Side-chain swaps in a nanobody against cytidylate kinase

The surface this nanobody covers on cytidylate kinase from Nostocales takes in a stretch of strand, a short loop and a helix, where acidic side chains lie among hydrophobic ones. All structures and changes in binding described here are a computational model's predictions, not observations.

Target sequence: MSSKIIIINGPPGVGKSTTAELLAQSFQNSVCIRGDDIKHWIVNRNSKDLTKGLTYINGGACCRNYLQAGYELIVFEYVFTKKADVERFIENCGIKESCFLFTLIAPLSIIKQREKLRFNRKPLGEAVDIAYDDIIKNKSDLGTFIDTEFISPQEVCELIHIRCFPKA

Starting nanobody: QVQLVESGGGLVQSGDSLRLSCTASGRGLRSYIFGWYRQAPGKRRELVADIKILGRTNYADSVKGRFTISRDNTKDTVYLQMNSLKPEDTAVYYCNAYDPINREDYWGKGTQVTVSS

Co-folded model of the target and the binder:
């Protein structure tokens, strides 16, 4: 059985973290990596030149290490809006054939409704709009899109599972 | 390409039961959401029931408690059990398959259900 790196992309608030955690929990030997956690390893982010693209580089490298260690599933969730960021991440994974990119999407109004219903929420306003527009603009570069408007996070995980782990 | 063939329609009396079947053919059918829609003369097509890939169901208010949707993935068949039929249930019933990855709908040709008073 070959190990897989599954990348969960989407605009902020679409449910990436929930989906990524559920997917990872379905395997005994899995890793779930949040790009935001990696980004925050840098204590003072004062220079763009020093920090440019490091989350994608380090995220890819982390996934590569766990894949080489023999974990069945490595799930990485973060916002990818540009082809260059996807390429940077995959180059650092080292094995393109093991990487599968899924972009979760829904109508913007639905995403904003989902965000407002959570107990511990921040205003995501313009950041959501900007990321959403960029993802739609660059749709052809951002892997397999999954419409989440009418399906639950559990059903999203089942779709990913069916696609990445077809029955023999 | 997904193809859908409905069967089981007909003429029945008020209070009767009827079971519709929809047999699907194509690739990746386990990833699809299946549903039954209906259209009465002069009215818009409306959702009756759908069933998600893990079996979660949804029903129109007008049929809750009377209709039951189910799917048998071993036969690639979706059923609509219609109990306590009323004249207002008279319509052409259409099977639908929705692919949330490609965002595509597939439709059957429909089957007529007529409920006489």
């Amino acid at each position: 059985m070959s190990s897989k790196i599954i990348i969960i992309n989407g605009p902020p608030g679409v449910g990436k973290s929930t989906t990524a955690e559920l997917l990872a929990q379905s395997f005994q030997n899995s890793v779930c990596i949040r790009g935001d956690d990696i980004k925050h390893w840098i204590v003072n982010r004062n220079s763009k030149d020093l920090t440019k693209g490091l989350t994608y580089i380090n995220g890819g490298a982390c996934c590569r290490n766990y894949l080489q260690a023999g974990y069945e599933l490595i799930v990485f969730e973060y916002v990818f809006t540009k082809k260059a960021d996807v390429e940077r991440f995959i180059e650092n994974c080292g094995i393109k054939e093991s990487c599968f990119l899924f972009t979760l999407i829904a109508p913007l109004s639905i995403i904003k409704q989902r965000e407002k219903l959570r107990f511990n929420r921040k205003p995501l306003g313009e950041a959501v709009d900007i990321a959403y527009d960029d993802i739609i603009k660059n749709k052809s570069d951002l892997g397999t899109f999954i419409d989440t408007e009418f399906i639950s996070p559990q059903e999203v995980c089942e779709l990913i599972h069916i696609r990445c782990f077809p029955k023999a | 390409q997904v193809q859908l063939v409905e069967s089981g329609g007909g003429l029945v009396q008020s209070g009767d039961s009827l079971r519709l079947s929809c047999t699907a053919s194509g690739r990746g059918l386990r990833s699809y959401i299946f549903g039954w829609y209906r259209q009465a003369p002069g009215k818009r097509r409306e959702l009756v029931a759908d069933i998600k890939i893990l079996g979660r169901t949804n029903y129109a208010d007008s049929v809750k408690g009377r209709f039951t949707i189910s799917r048998d993935n071993t036969k690639d068949t979706v059923y609509l059990q219609m109990n306590s039929l009323k004249p207002e249930d008279t319509a052409v019933y259409y099977c639908n398959a929705y692919d949330p990855i490609n965002r595509e709908d597939y439709w059957g040709k429909g089957t007529q259900v007529t409920v006489s008073s």

Numbering runs sequentially along each chain, not by an antibody scheme. Initially, the binder's CDR1 loop touches target Ile151, CDR2 lies against the helix around target Glu155, and CDR3 meets the strand at target Asp147. Every swap is in the binder and is made on the running best, at first the starting nanobody.

Q: What does Ile101Val in CDR3 do?

A: It is predicted to be tolerated, with little change, and is not kept. Either side chain only grazes target Thr144, Phe145, Ile146 and Arg163, so the missing carbon probably contributes little.

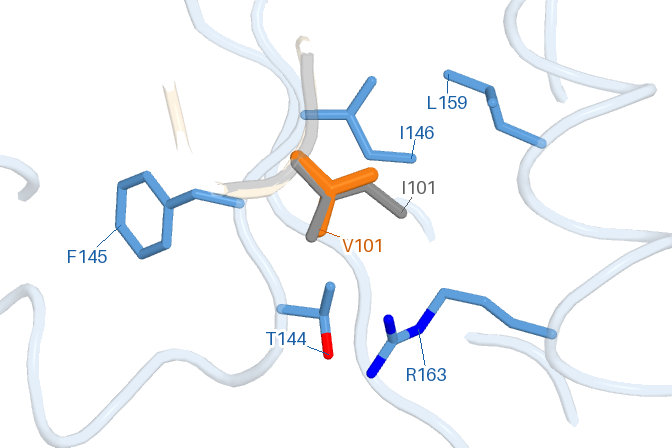
Ile101Val, with the old side chain gray, the new one orange, and target Thr144, Phe145, Ile146, Leu159 and Arg163 blue. In every panel, a dashed line is a polar contact in that particular model; the text follows the consensus of the predictions, so the two can differ.

Q: What comes of combining Arg30Ala in CDR1, Ile53Leu and Arg56Glu in CDR2, and Arg103Ile in CDR3?

A: Predicted affinity decreases sharply. Binder Arg56 had a salt bridge to target Glu155 and a hydrogen bond to the target's Phe150 backbone; glutamate loses both and sets like charges together. Binder Ile103 also gives up a salt bridge to target Asp147. Repulsion is a plausible culprit, but no swap is isolated.

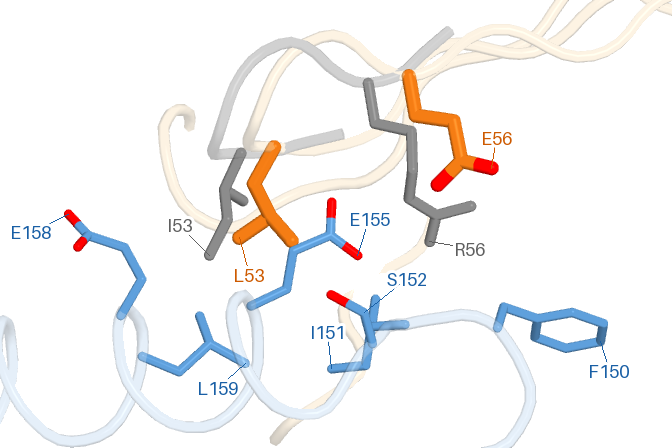
Ile53Leu and Arg56Glu near target Phe150, Glu155, Glu158 and Leu159.

Q: How does Leu54Val in CDR2 fare?

A: It underperforms badly in silico. Leucine rests against target Gln154, Glu155 and Glu158, whereas valine no longer reaches Gln154, and binder Ile53 and Arg56 lose contacts too. Leucine's length seems to suit the carbon stems of these polar helix residues.

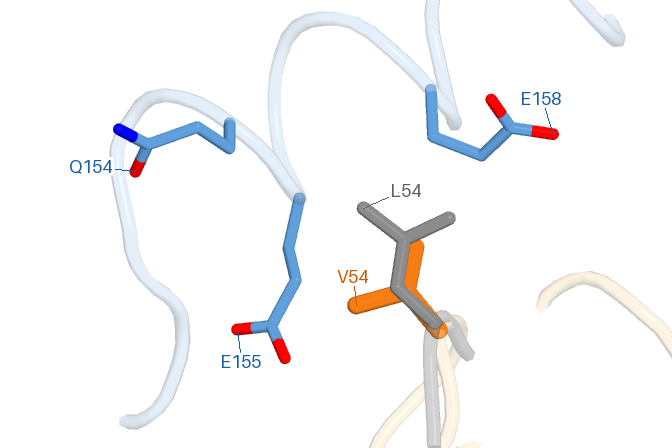
Leu54Val beside target Gln154, Glu155 and Glu158.

Q: And Arg103Met in CDR3?

A: This swap is predicted to strengthen binding, and the design becomes the running best. The salt bridge to target Asp147 goes, but methionine stays against that residue and adds contact with target Phe145. A flexible, nonpolar chain beside an aromatic ring may be worth more here than the charge pair.

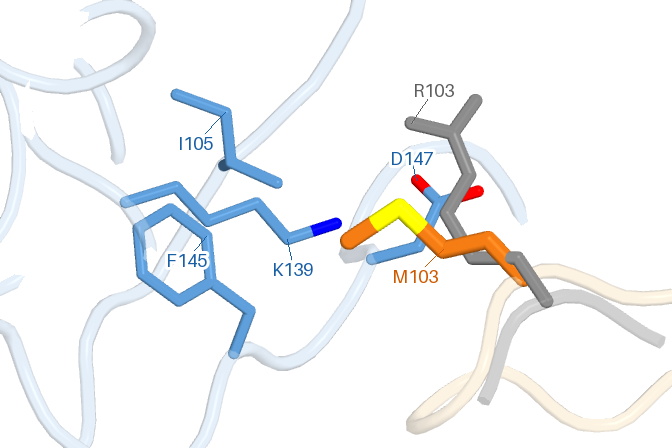
Arg103Met among target Ile105, Lys139, Phe145 and Asp147.

Q: With Met103 in place, what about Arg30Tyr, Lys52Val, Arg56Leu and Ile101Tyr, spread over all three CDRs?

A: The design is far inferior by the score. In the running best, binder Arg30 and Arg56 pair with target Glu158 and Glu155 respectively, and binder Lys52 hydrogen-bonds to the target's Phe150 backbone. Removing positive charges beside an acidic helix probably hurts, but the variant cannot be placed reliably, so its contacts are unknown.

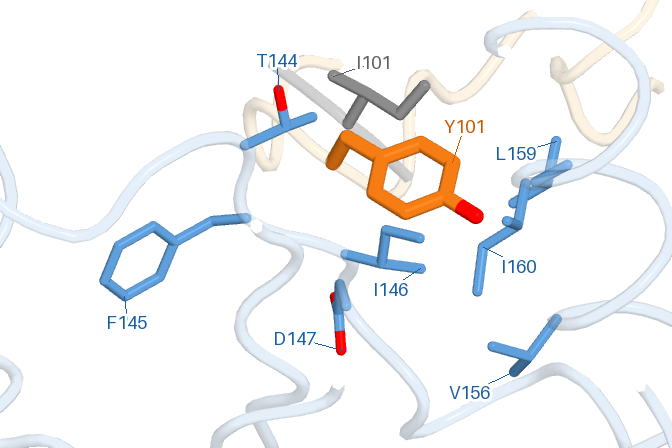
Ile101Tyr, overlaid on the earlier design's pose, near target Thr144, Phe145, Ile146 and Leu159.

Q: What happens with Leu54Phe in CDR2 plus Ile101Asp in CDR3?

A: The pair is predicted to be severely damaging. A bulky ring replaces the leucine lying on the target helix, and a negative charge replaces the isoleucine skimming the strand. Either could be at fault, and no trustworthy arrangement of the complex emerges to tell us.

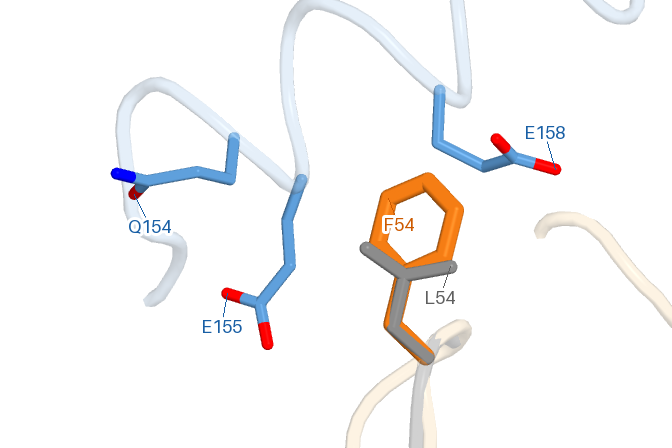
Leu54Phe, overlaid on the earlier design's pose, with target Gln154, Glu155 and Glu158.

Q: Where does Ser31Pro in CDR1 lead?

A: Predicted affinity decreases. Proline settles against target Leu159 and Ile162, which serine only brushes, but binder Ile53 loses contact with target Glu155 and Glu158. The local gain may come at the neighbouring loop's expense.

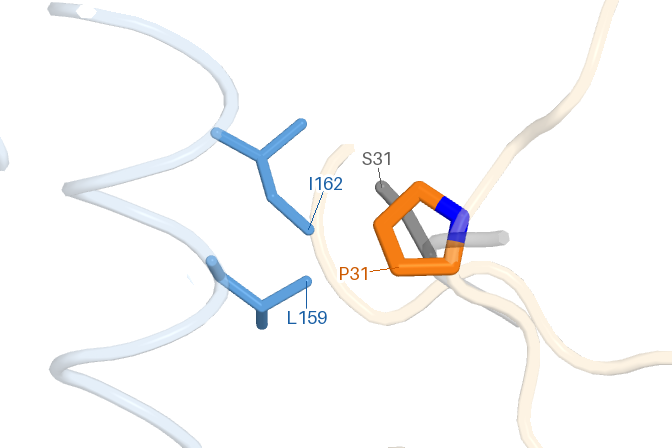
Ser31Pro next to target Leu159 and Ile162.

Q: What if CDR2 takes both Ile53Val and Leu54Tyr?

A: The design underperforms heavily in silico. Both original side chains lie on the target helix, and the variant's placement is too uncertain to read contacts from. Both designs with an aromatic ring at binder position 54 fare poorly, hinting at a shape mismatch, though neither tests it alone.

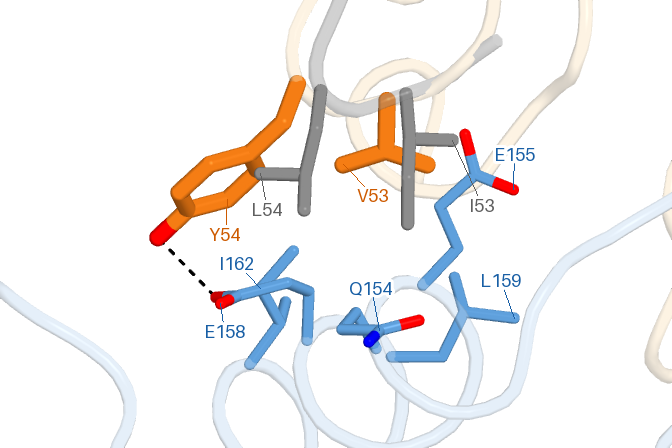
Leu54Tyr and Ile53Val with target Gln154, Glu155, Glu158, Leu159 and Ile162.

Q: What is the effect of Tyr98Phe in CDR3?

A: It is predicted to weaken binding greatly. Tyrosine hydrogen-bonds to target Asp147, while phenylalanine hardly meets it. Since only the hydroxyl is removed, that bond is very likely important.

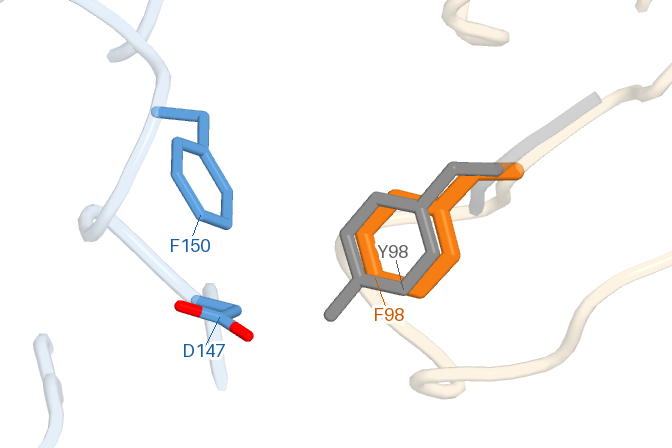
Tyr98Phe beside target Asp147 and Phe150.

Q: How do Ile53Val in CDR2 and Pro100Thr in CDR3 do together?

A: Predicted affinity decreases steeply. Threonine keeps the backbone hydrogen bond with target Asp147 but loses proline's contact with target Leu159, and valine drops away from target Glu155. Binder Ile101 gains contact with target Arg163. Losing the nonpolar fit between proline and leucine may matter, although the swaps are not separated here.

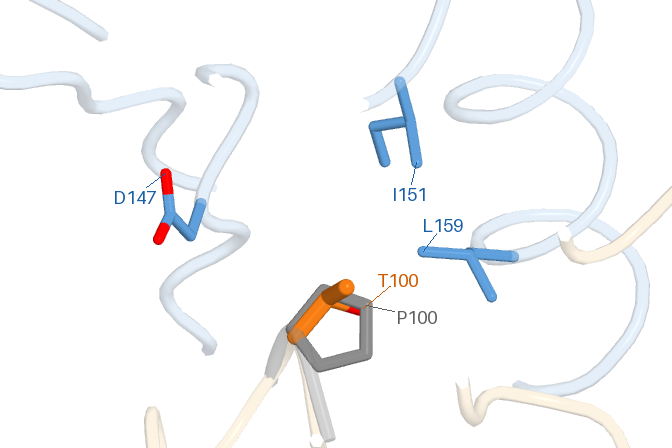
Pro100Thr with target Asp147, Ile151 and Leu159.

Q: What does Tyr98Arg in CDR3 bring?

A: The design is inferior by the score. Arginine could in principle pair with target Asp147, yet here it merely skims target Phe150. The tyrosine's hydrogen bond is gone, as is the one from binder Lys52 to the target's Phe150 backbone. Opposite charge apparently cannot replace a well-placed hydroxyl.

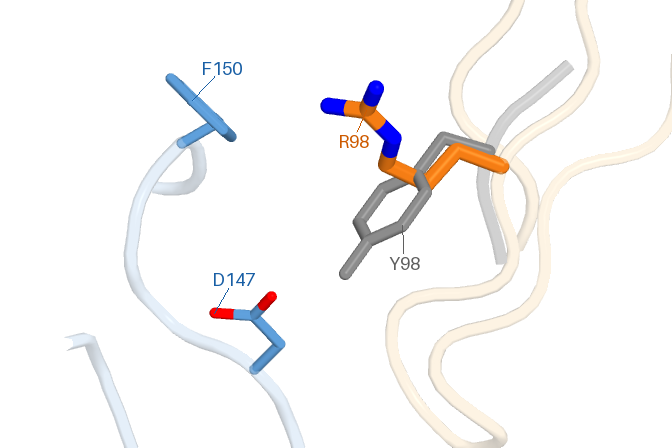
Tyr98Arg near target Asp147 and Phe150.

Q: And Phe34Leu in CDR1?

A: Predicted affinity is about unchanged, and the running best stays. Neither side chain makes lasting contact with the target. Binder Ile53 loses touch with target Glu155, which suggests that this contact is dispensable.

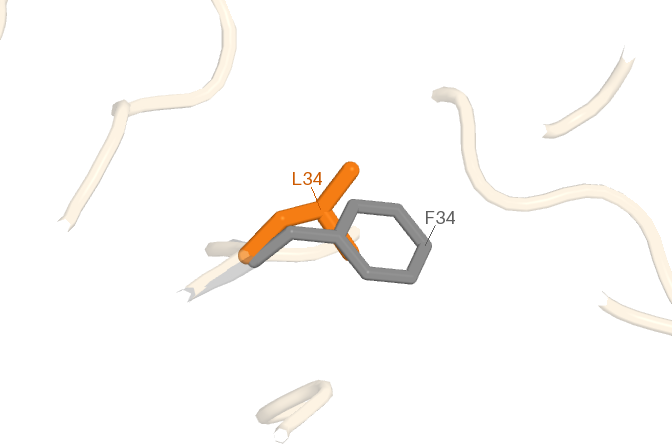
Phe34Leu, with no target residue close enough to draw.

Q: What results from pairing Ile53Val in CDR2 with Tyr98Arg in CDR3?

A: The combination is predicted to be damaging. Valine retains the contacts with target Glu155, Glu158 and Leu159, but the hydrogen bonds from binder positions 98 and 52 vanish again. The outcome resembles that of Tyr98Arg alone, so the arginine is the likelier cause.

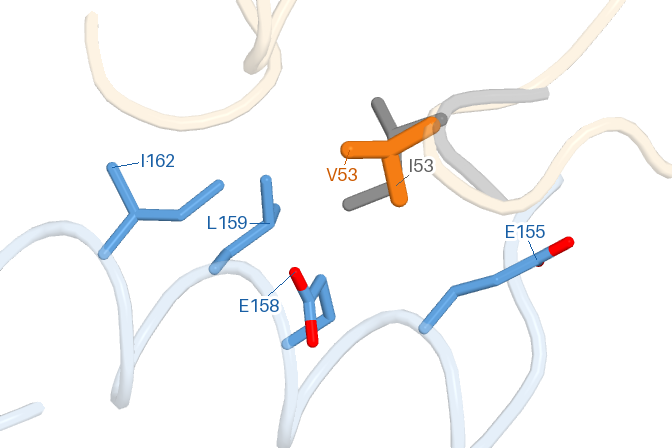
Ile53Val beside target Glu155, Glu158, Leu159 and Ile162.

Q: What about Leu29Ile, Ser31Pro and Phe34Leu in CDR1, with Ile53Pro in CDR2?

A: This design outperforms the running best in silico, and all four swaps carry forward. Both new prolines lean on target Leu159, and binder Pro100 gains contact with target Ile151. Binder position 53 leaves the helix glutamates, binder Lys52 loses its hydrogen bond, and positions 29 and 34 still make no steady contact. Nonpolar packing may outweigh those losses. Since Ser31Pro alone underperforms, its effect may depend on its neighbours, and no single swap earns the credit.

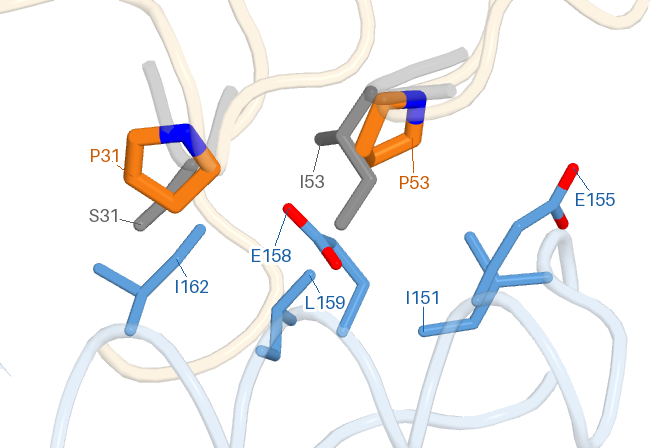
Ile53Pro and Ser31Pro with target Ile151, Glu155, Glu158, Leu159 and Ile162.

Q: How do Asn102Leu and Asp105His in CDR3 fare?

A: They are predicted to be advantageous, and both are kept. Neither position touches the target consistently, before or after, so the contacts do not explain the gain. A change in loop shape, or less negative charge near an acidic surface, is only a guess.

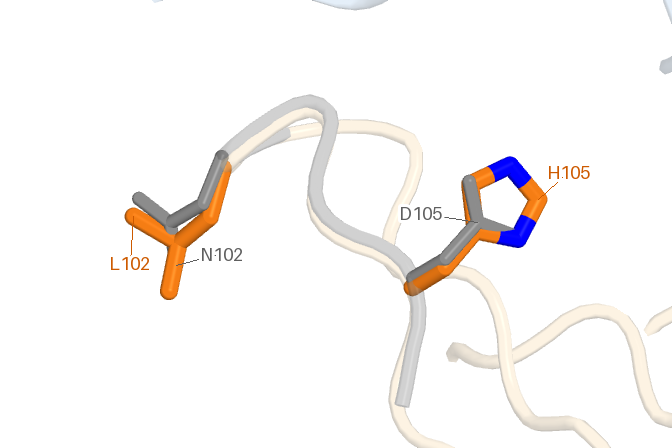
Asn102Leu and Asp105His, with no target residue near enough to show.

The best design overall carries Leu29Ile, Ser31Pro, Phe34Leu, Ile53Pro, Asn102Leu, Arg103Met and Asp105His, and its predicted affinity is far above that of the start.

Final nanobody: QVQLVESGGGLVQSGDSLRLSCTASGRGIRPYILGWYRQAPGKRRELVADIKPLGRTNYADSVKGRFTISRDNTKDTVYLQMNSLKPEDTAVYYCNAYDPILMEHYWGKGTQVTVSS

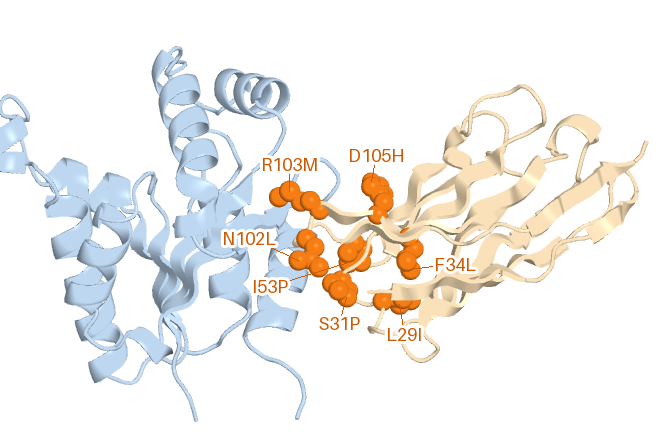
The whole final complex, with the target pale blue, the binder pale orange, and side chains that differ from the start as orange spheres.

So what does this target want from a binder? Along the strand, the predictions favor binder Tyr98 offering its hydroxyl to target Asp147, binder Pro100 bonding to that residue's backbone while touching target Ile151 and Leu159, and a flexible, nonpolar Met103 reaching target Phe145.

Along the helix, they favor leucine at binder position 54 and positive side chains facing the acids: binder Arg30 by target Glu158, and binder Lys52 and Arg56 by target Glu155, though these charges are only tested in groups. Compact prolines at binder positions 31 and 53 suit target Leu159 when introduced with their accompanying swaps.

The predictions argue against losing the hydroxyl at binder position 98, shortening position 54, or adding Pro31 alone. With less certainty, they also disfavor an aromatic ring at 54, replacing Pro100, and placing a negative charge beside target Glu155.